# Side-chain swaps in an antibody Fv against ThiS

The target is the thiamine biosynthesis protein ThiS from Saprospira grandis: MLQDSHTYAIKEPPKLLSSMPNAIQIFLNGQAMSCPQNYSLFQLLQQLKKENEGGLALALNQEVIPKALWANTFLKNQDQVLLITATQGG

The starting Fv, numbered sequentially along each chain (H: marks heavy, L: light, and target residues have no prefix): VH: EVQLVESGGGLVQPGGSLRLSCAASGFTDNNPFMHWVRQSPGKGLEWVARISANNEYIRYADSVKGRFTISADTSKNTAYLQMNSLRAEDTAIYYCSRRDQQFPLVLAYWGQGTLVTVSS VL: DIQMTQSPILLSASVGDRVTITCRASQDVEFFLAWYQQRTNGSPRLLIYSSSNLASGVPSRFSGSRSGTDFTLTISSLQPEDIADYYCQQGFMFPYTFGAGTKVEIK

Computed backbone of the complex, before any changes:
Amino acid sequence: MLQDSHTYAIKEPPKLLSSMPNAIQIFLNGQAMSCPQNYSLFQLLQQLKKENEGGLALALNQEVIPKALWANTFLKNQDQVLLITATQGG
Amino acid sequence: EVQLVESGGGLVQPGGSLRLSCAASGFTDNNPFMHWVRQSPGKGLEWVARISANNEYIRYADSVKGRFTISADTSKNTAYLQMNSLRAEDTAIYYCSRRDQQFPLVLAYWGQGTLVTVSS
Amino acid sequence: DIQMTQSPILLSASVGDRVTITCRASQDVEFFLAWYQQRTNGSPRLLIYSSSNLASGVPSRFSGSRSGTDFTLTISSLQPEDIADYYCQQGFMFPYTFGAGTKVEIK
């Protein structure tokens, strides 16, 4: 069984977000998206409506970020984020 | 088809230097992470270092920090491990390894290994 | 560093036997546990990733499971080509660490 690797696409951003000159580009499961400068991993999950979903892991630039650190881990331009779901036993 | 080929191993005296290469072919990922893992009879498998293709995200095992330098040349699809101030305990087969694009936190692909012997 | 304690060190079994190798992590590694096979003079070959997922091209007689920090590799019916060393590896935090290995042989 394959792990879900699809990115959760951000709808065309709200006018404010898309017009901010300090927006950064990140990659979520390989797909580019824009987000505000200094966004946390937790804020990214909130935007995706996944902050309360069990069985999730996040990796930032190929390093697992434990859930306790999501709110204090901040995204930088060109960061690679992997949203990983548990499939079985794991 | 993915292939990884290590080279540059050999016999060297303590305090000496070697540079290992890991040539990759068949990759479609534009920003792979490359790892070095070594294997010795005394310590078994030991992770050594990791680098992103853009040289931005680097990690070292404490046992090699300050002596080894990992680097990558995207134009040649090659990662390097510069090993300085070599010690007898650095004697090992050195493998390069890379993640599976489908599940990126797994060392799925391994080369054949290159032997480094540090001995007087 | 997360220590991976693997047992047994040596396993002798007959063709057709069910074989079980265990690996215990010294702290929580979530599901980030892989199993590798290494034949004599060969490189490590990925068997199981994320504790229980079978890697591509690996025979279905191999399986993995997790209970907390205890992980198990099972070969449901041992074959002669399964003579090898087997290693677990955690990928949860750097440095990645490996078990000391289990040598599997046919008696």
């Amino acid at each position: 069984m394959l792990q879900d690797s699809h990115t959760y696409a951000i709808k065309e951003p709200p006018k404010l977000l898309s017009s901010m000159p300090n927006a950064i580009q990140i990659f979520l499961n390989g797909q580019a998206m824009s987000c505000p400068q200094n966004y946390s991993l937790f804020q990214l999950l909130q935007q995706l409506k996944k902050e309360n979903e069990g069985g999730l892991a996040l990796a930032l630039n190929q390093e697992v970020i434990p859930k306790a650190l999501w709110a204090n881990t901040f995204l930088k331009n060109q960061d690679q984020v992997l949203l990983i779901t548990a499939t079985q036993g794991g | 088809e993915v292939q990884l080929v290590e080279s540059g191993g050999g016999l060297v005296q303590p305090g000496g230097s070697l540079r290992l290469s890991c040539a990759a072919s068949g990759f479609t990922d534009n920003n792979p992470f490359m790892h070095w893992v070594r294997q010795s009879p005394g310590k078994g498998l030991e992770w050594v270092a990791r680098i992103s293709a853009n040289n931005e995200y680097i990690r070292y095992a404490d046992s090699v920090k300050g002596r080894f330098t990992i680097s990558a040349d995207t134009s040649k699809n090659t990662a390097y491990l510069q090993m300085n101030s070599l010690r007898a305990e650095d004697t090992a087969i050195y493998y390069c390894s890379r993640r599976d694009q489908q599940f990126p936190l797994v060392l799925a692909y391994w080369g054949q290994g290159t032997l480094v012997t540090v001995s007087s | 560093d997360i220590q991976m304690t693997q047992s047994p060190i040596l396993l002798s079994a007959s063709v057709g036997d069910r074989v079980t190798i265990t690996c215990r992590a010294s702290q929580d590694v979530e599901f980030f546990l892989a199993w590798y096979q290494q034949r004599t003079n060969g490189s490590p070959r990925l068997l199981i990733y994320s504790s229980s997922n079978l890697a591509s091209g690996v025979p279905s007689r191999f399986s993995g499971s997790r209970s907390g920090t205890d992980f198990t590799l099972t070969i449901s019916s041992l074959q002669p080509e399964d003579i090898a060393d087997y290693y677990c590896q955690q990928g949860f935090m750097f440095p990645y660490t490996f078990g000391a290995g289990t040598k599997v042989e046919i008696k």

All structures and binding effects here come from computation rather than measurement.

Step 1. The swaps are H:F33Q/L:S51W/L:S52T. H:F33, in CDR-H1, rests against N61 and Q62, while the CDR-L2 serines have no stable contact. Edited this way, the binder is predicted to bind less strongly than the starting design, which remains the incumbent. The pose moves, and H:Q33 hydrogen-bonds to Q62 but leaves N61. H:L105 also loses A59. A polar bond may be a poor trade for the ring's broad packing, though the light-chain swaps could contribute.

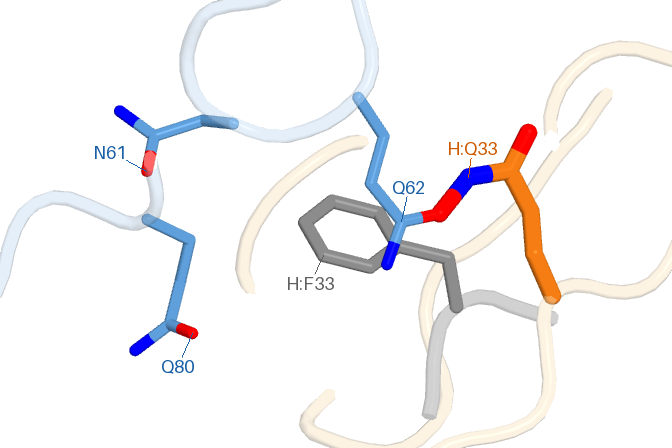
H:F33Q near N61, Q62 and Q80, with the old side chain gray, the new one orange and target residues blue. Each close-up shows one of several predicted models, with close polar atoms joined by dashes; only those that persist from model to model count as bonds in the text.

Step 2. In H:Y57T/H:P104K/L:S50N, the CDR-H2 tyrosine packs against and hydrogen-bonds to N61, the CDR-H3 proline touches L82, and the serine is free. If these swaps are made, the binder is expected to bind about equally well, and the incumbent stays. Both heavy-chain positions lose contact, but H:F103 settles against N29, G30 and L82, perhaps offsetting the loss.

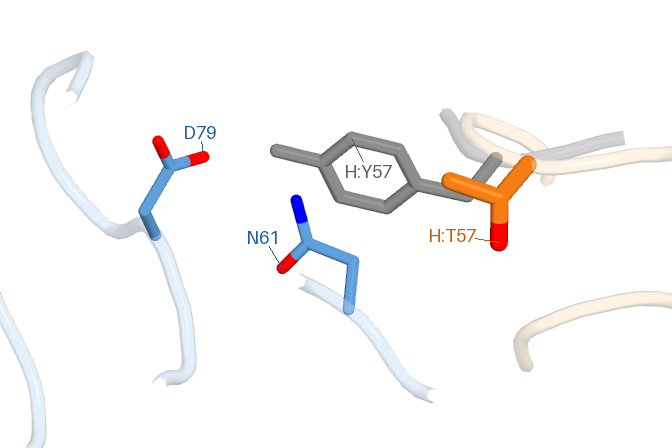
H:Y57T beside N61 and D79.

Step 3. Next comes H:Q101V/L:F32I/L:N53R. H:Q101 has no regular partner, L:F32 in CDR-L1 covers A57, V64 and I84, and L:N53 in CDR-L2 only grazes T87. Predicted binding, given these swaps, rises, and the variant becomes the incumbent. In a shifted pose, L:R53 hydrogen-bonds to the backbone and side chain of T85 and lies against T87. L:I32 keeps only V64, but L:F31 gains L56 and H:P104 gains I84. Arginine's reach and hydrogen-bond donors plausibly help, although no swap is tested alone.

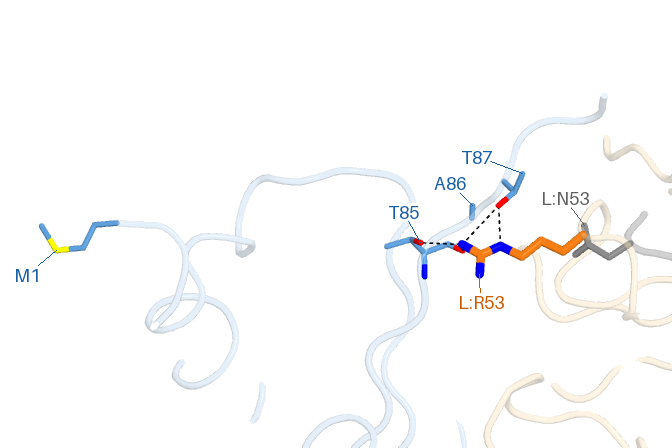
L:N53R with M1, T85, A86 and T87.

Step 4. H:Y57A/H:R59Y/L:R53S replaces the tyrosine on N61, a CDR-H2 arginine salt-bridged to E63, and the arginine bonded to T85. So edited, the binder is predicted to bind far less strongly, and the incumbent holds. No reliable pose emerges, so the new contacts cannot be read. Removing polar anchors from both chains at once may simply be too much.

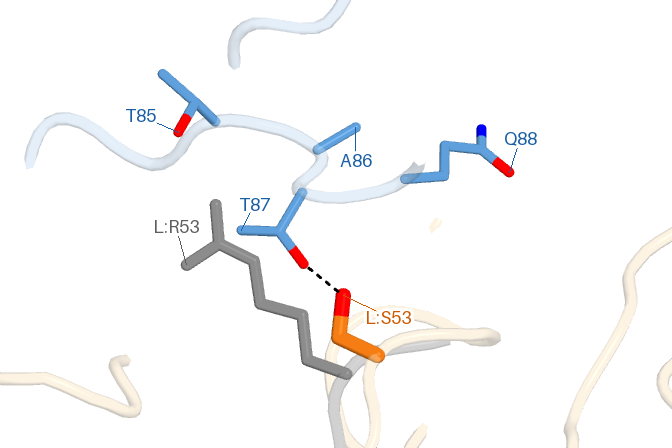
L:R53S near T85, A86, T87 and Q88.

Step 5. The set H:R99T/H:P104S/L:V29I alters two CDR-H3 residues: H:R99 lies against Q62, and H:P104 against L82 and I84. L:V29 has no lasting contact. With these swaps, the binder should bind better by the prediction, and it takes over as incumbent. H:T99 only brushes Q62 and H:S104 keeps just I84, so the visible gains lie elsewhere. H:V101 reaches N29, and H:Y57 adds hydrogen bonds to K76 and D79. Losing a bulky arginine and a rigid proline may let the heavy chain seat more closely.

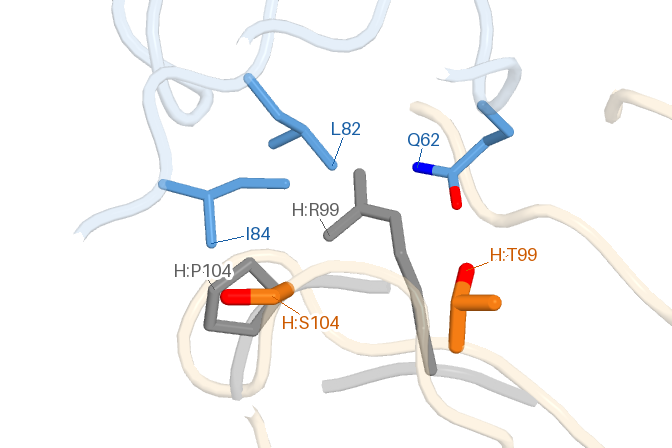
H:P104S and H:R99T with Q62, L82 and I84, the old binder overlaid on the new pose.

Step 6. In H:V106S/L:F94H, the CDR-H3 valine has no steady partner, and the CDR-L3 phenylalanine leans on E63. Computed binding rises, making this the incumbent. H:S106 stays out of contact, L:H94 lightly touches Q62 and E63, and L:S52 gains a hydrogen bond to T87. Histidine may suit this polar, acidic spot better than a hydrophobic ring, but the contacts offer little direct explanation.

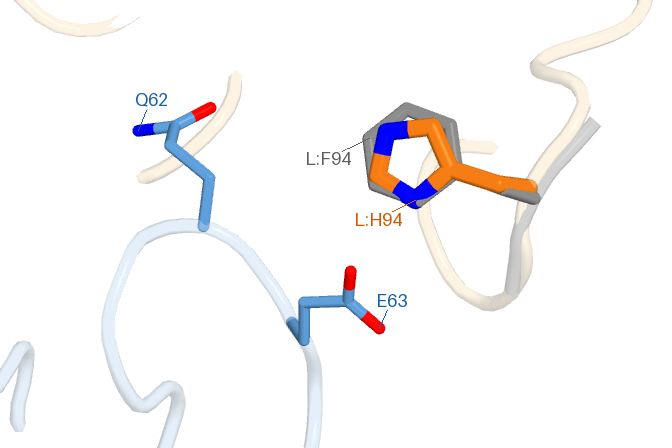
L:F94H beside Q62 and E63.

Step 7. H:N54D/L:F92I changes a CDR-H2 asparagine with no stable contact and a CDR-L3 ring that sits on V64. The edited binder is predicted to bind about as strongly, so the incumbent is kept. H:D54 finds no partner, and L:I92 still sits on V64. This valine seems content with a hydrophobic neighbor, aromatic or not.

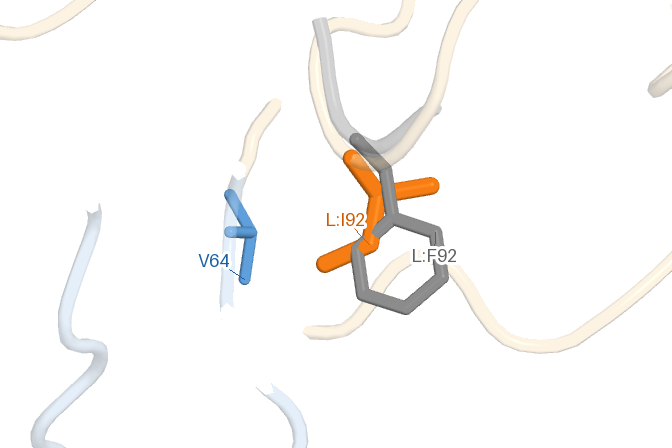
L:F92I next to V64.

Step 8. H:F33L/L:Y96L replaces the ring on N61 and Q62 and a CDR-L3 tyrosine that hydrogen-bonds to Q62. If both swaps are made, the binder is expected to bind worse, and neither is kept. H:L33 holds Q62 but not N61, and L:L96, lacking a hydroxyl, loses contact. The bonds from H:R50 to the N61 backbone and from H:Y57 to K76 also disappear. Together with step 1, this suggests that position H:33 benefits from a ring broad enough to span N61 and Q62.

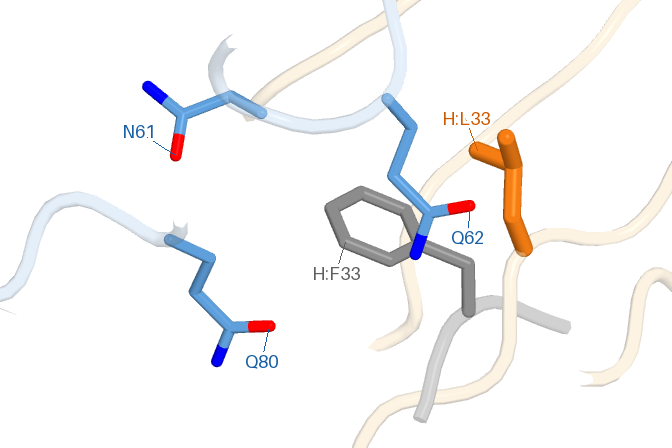
H:F33L near N61, Q62 and Q80.

Step 9. Now take H:L105R/L:F31Y/L:Y96F. H:L105 in CDR-H3 nestles among A59, Q62, L82 and I84, L:F31 in CDR-L1 spreads over L56, A57, I84, T85 and A86, and L:Y96 bonds to Q62. Predicted binding drops sharply, and the incumbent stands. The variant has no trustworthy pose. Pushing a charge into the mostly hydrophobic site of H:L105 is a likely cause, though adding a hydroxyl at L:31 and removing one at L:96 may also cost.

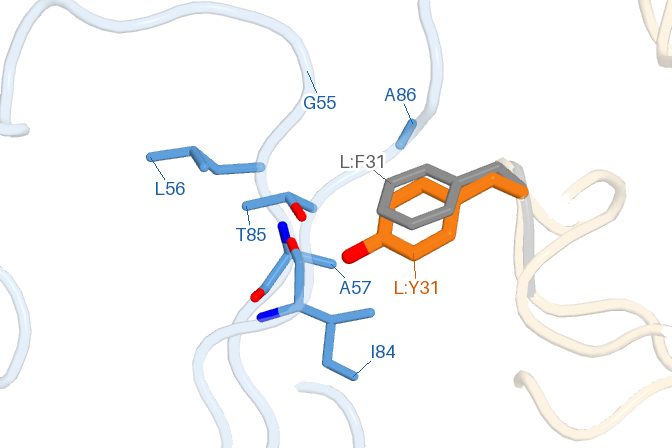
L:F31Y with G55, L56, A57, I84, T85 and A86, the variant overlaid on the earlier design's pose.

Step 10. The swaps are H:R50E/H:S104T/L:F31L. H:R50, in CDR-H2, bonds to the N61 backbone, lies along Q62 and forms a salt bridge with E63. H:S104 touches I84, and L:F31 covers the patch from L56 to A86 just described. This binder is predicted to bind much less strongly and is discarded. H:E50 only skims Q62, H:T104 keeps I84, and L:L31 loses L56 and A57. An acid near E63 and a less well covered hydrophobic patch probably both hurt.

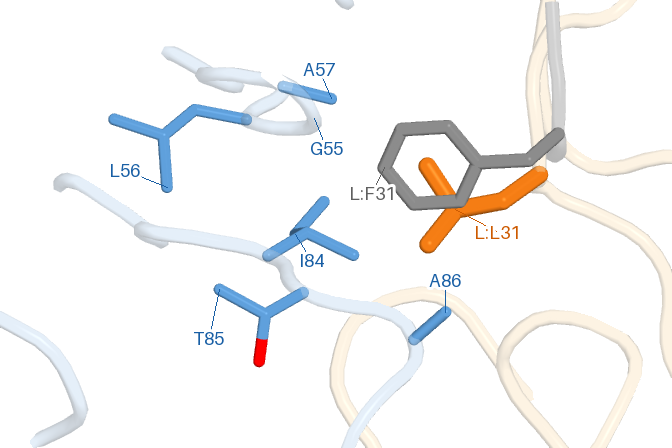
L:F31L against G55, L56, A57, I84, T85 and A86.

Step 11. H:E56K/H:S104G/L:F92I alters a CDR-H2 glutamate salt-bridged to K76, the serine on I84 and the ring on V64. With these made, the binder is expected to bind about equally well, leaving the incumbent in place. H:K56 loses its partner, H:G104 is only marginally in touch with L82 and I84, and L:I92 keeps V64. Several hydrogen bonds also vanish, including that from H:Y57 to K76. The contacts do not explain the level result, but the K76 pairing appears dispensable.

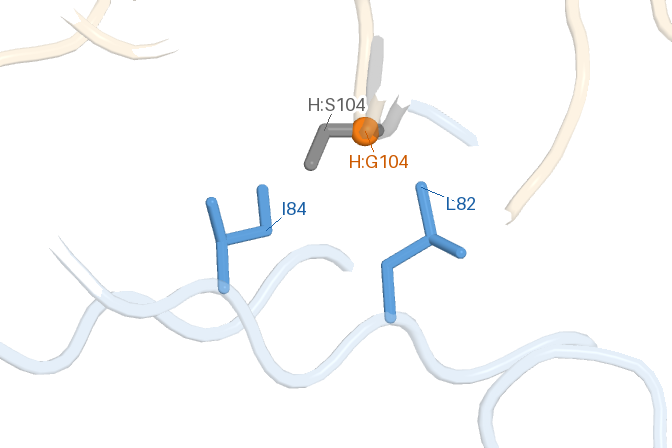
H:S104G near L82 and I84.

Step 12. H:F33D/H:T99R replaces the ring on N61 and Q62 and restores arginine where threonine just brushes Q62. Computed binding drops steeply, so the incumbent remains. H:R99 hydrogen-bonds to the backbone and side chain of Q62, yet H:D33 loses N61, H:N31 leaves Q80 and H:V101 leaves G30. New hydrogen bonds need not mean a better design. The earlier incumbents carried H:R99, which makes the small, charged aspartate the stronger suspect.

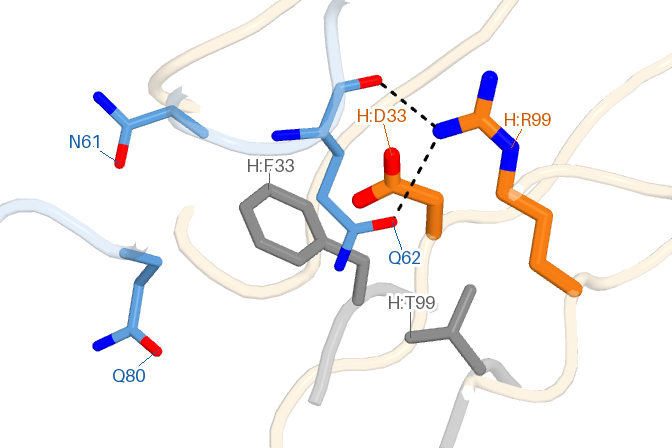
H:F33D and H:T99R with N61, Q62 and Q80.

Step 13. H:L105F/L:F31M/L:F92I exchanges hydrophobic residues: the leucine among A59, Q62, L82 and I84, the ring reaching from L56 to A86, and the ring on V64. The edited binder is predicted to bind far less strongly and is not kept. H:F105 retains the leucine's partners and adds V64, but H:S104 loses I84, and L:M31 holds only I84 and A86. Since L:F92I appeared in the level steps 7 and 11, crowding at H:105 or thinner coverage at L:31 is the likelier cause.

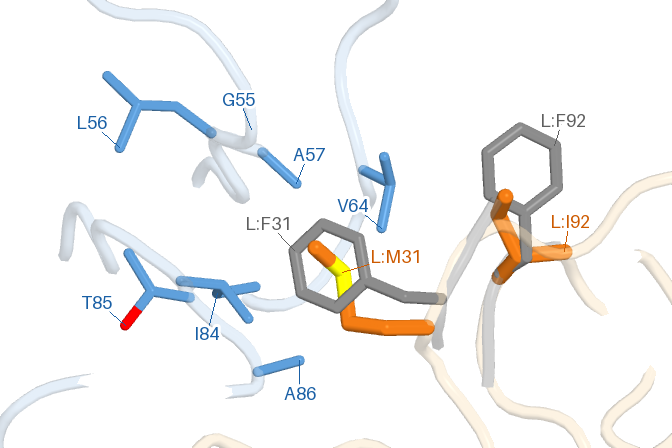
L:F31M and L:F92I with G55, L56, A57, V64, I84, T85 and A86.

Step 14. In H:Y57E/L:F31L, the tyrosine starts out bonded to N61, K76 and D79, and the phenylalanine covers its hydrophobic patch. If these swaps are made, the binder is expected to bind worse, and the incumbent stays. H:E57 still touches N61 but loses the hydrogen bonds and brings its negative charge close to E63. L:L31 again misses L56 and A57. Repulsion and lost packing are both plausible. The steeper fall in step 10, which shares L:F31L, hints that H:R50E was costly there.

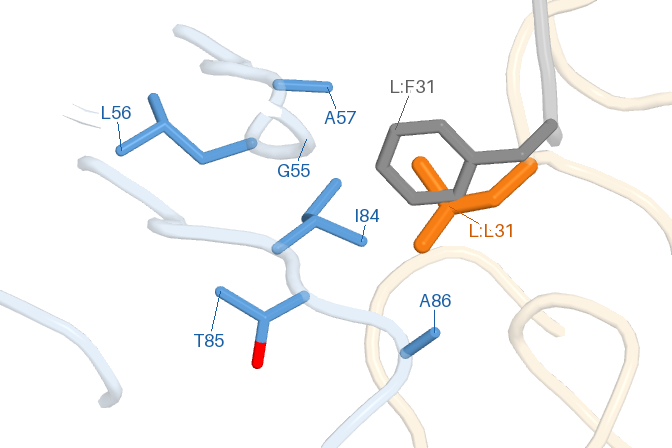
L:F31L beside G55, L56, A57, I84, T85 and A86.

Step 15. H:R50Q/H:Y57T/L:F31D changes the arginine paired with E63, the tyrosine bonded to N61, K76 and D79, and the ring over L56, A57 and I84. Predicted binding drops heavily, and the swaps are discarded. H:Q50 makes only glancing contact with N61 and Q62, and H:T57 merely rests on N61. L:D31 bonds to the T87 backbone but abandons the hydrophobic patch. That may be the largest loss, since H:Y57T was tolerated in step 2, albeit before the tyrosine reached K76 and D79.

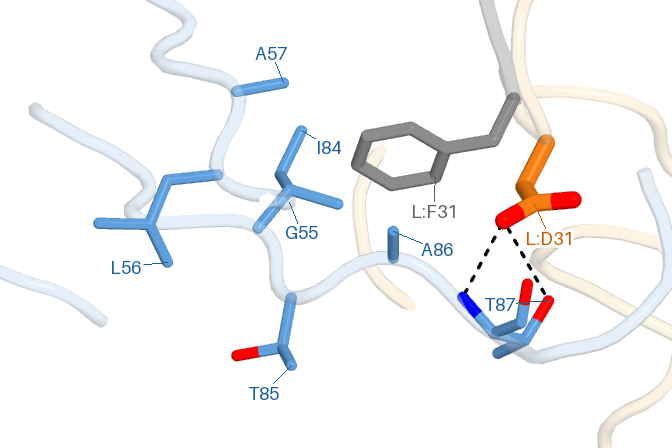
L:F31D with G55, L56, A57, I84, T85, A86 and T87.

Step 16. H:R50L/H:R59K/L:R53H replaces both arginines paired with E63 and the one bonded to T85. So edited, the binder is predicted to bind about as strongly, and the incumbent is retained. H:L50 loses its polar contacts, but H:K59 preserves a salt bridge to E63. L:H53 keeps the T85 backbone bond and lies against T87, while H:H35 and L:Y96 make new bonds to Q62. Arginine at H:50 is thus not essential, perhaps because its neighbors compensate.

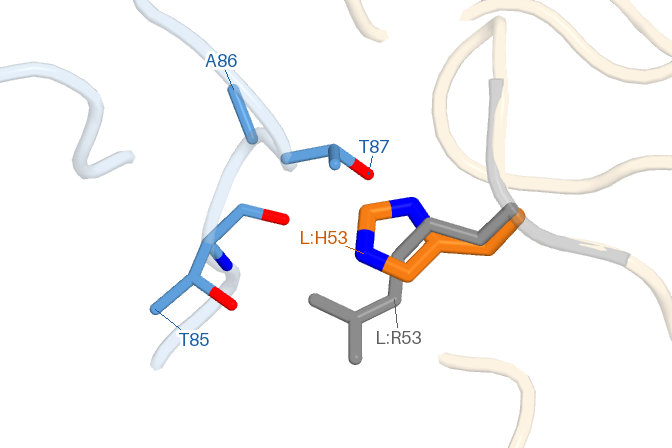
L:R53H near T85, A86 and T87.

The best design is the incumbent from step 6, carrying H:R99T/H:Q101V/H:P104S/H:V106S and L:V29I/L:F32I/L:N53R/L:F94H. It is predicted to bind far better than the start, with a confidently modelled interface.

Its sequence is: VH: EVQLVESGGGLVQPGGSLRLSCAASGFTDNNPFMHWVRQSPGKGLEWVARISANNEYIRYADSVKGRFTISADTSKNTAYLQMNSLRAEDTAIYYCSRTDVQFSLSLAYWGQGTLVTVSS VL: DIQMTQSPILLSASVGDRVTITCRASQDIEFILAWYQQRTNGSPRLLIYSSSRLASGVPSRFSGSRSGTDFTLTISSLQPEDIADYYCQQGFMHPYTFGAGTKVEIK

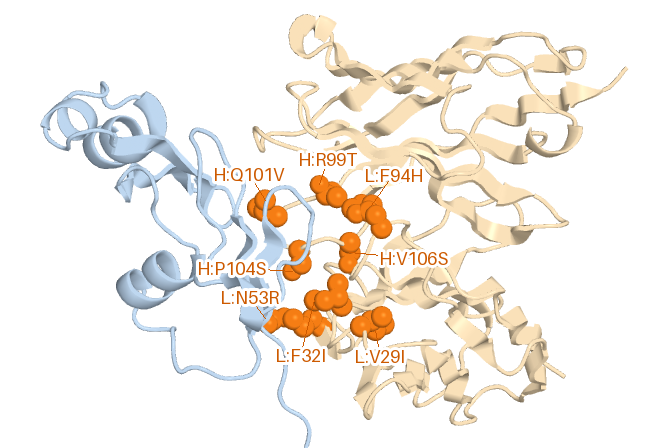
The whole final complex, with the target pale blue, the binder pale orange and side chains that differ from the start as orange spheres.

Because the swaps came in groups, what this target wants is an inference. The predictions favor hydrophobic cover on the strands around A57, A59, L82 and I84, with phenylalanine at L:31 and leucine at H:105. Every variant that changed either residue fared worse. Nearby, V64 accepts phenylalanine or isoleucine at L:92, and position H:104 tolerates small residues.

Around the N61 to E63 loop, the predictions favor phenylalanine at H:33, tyrosines at H:57 and L:96 to supply hydrogen bonds, and arginine or lysine at H:59 facing E63. At the other end, T85 is suited by a donor at L:53, arginine or histidine, that reaches its backbone. They argue against acids at H:33, H:50 and H:57, against charge or extra bulk at H:105, and against giving up broad ring packing to gain a hydrogen bond.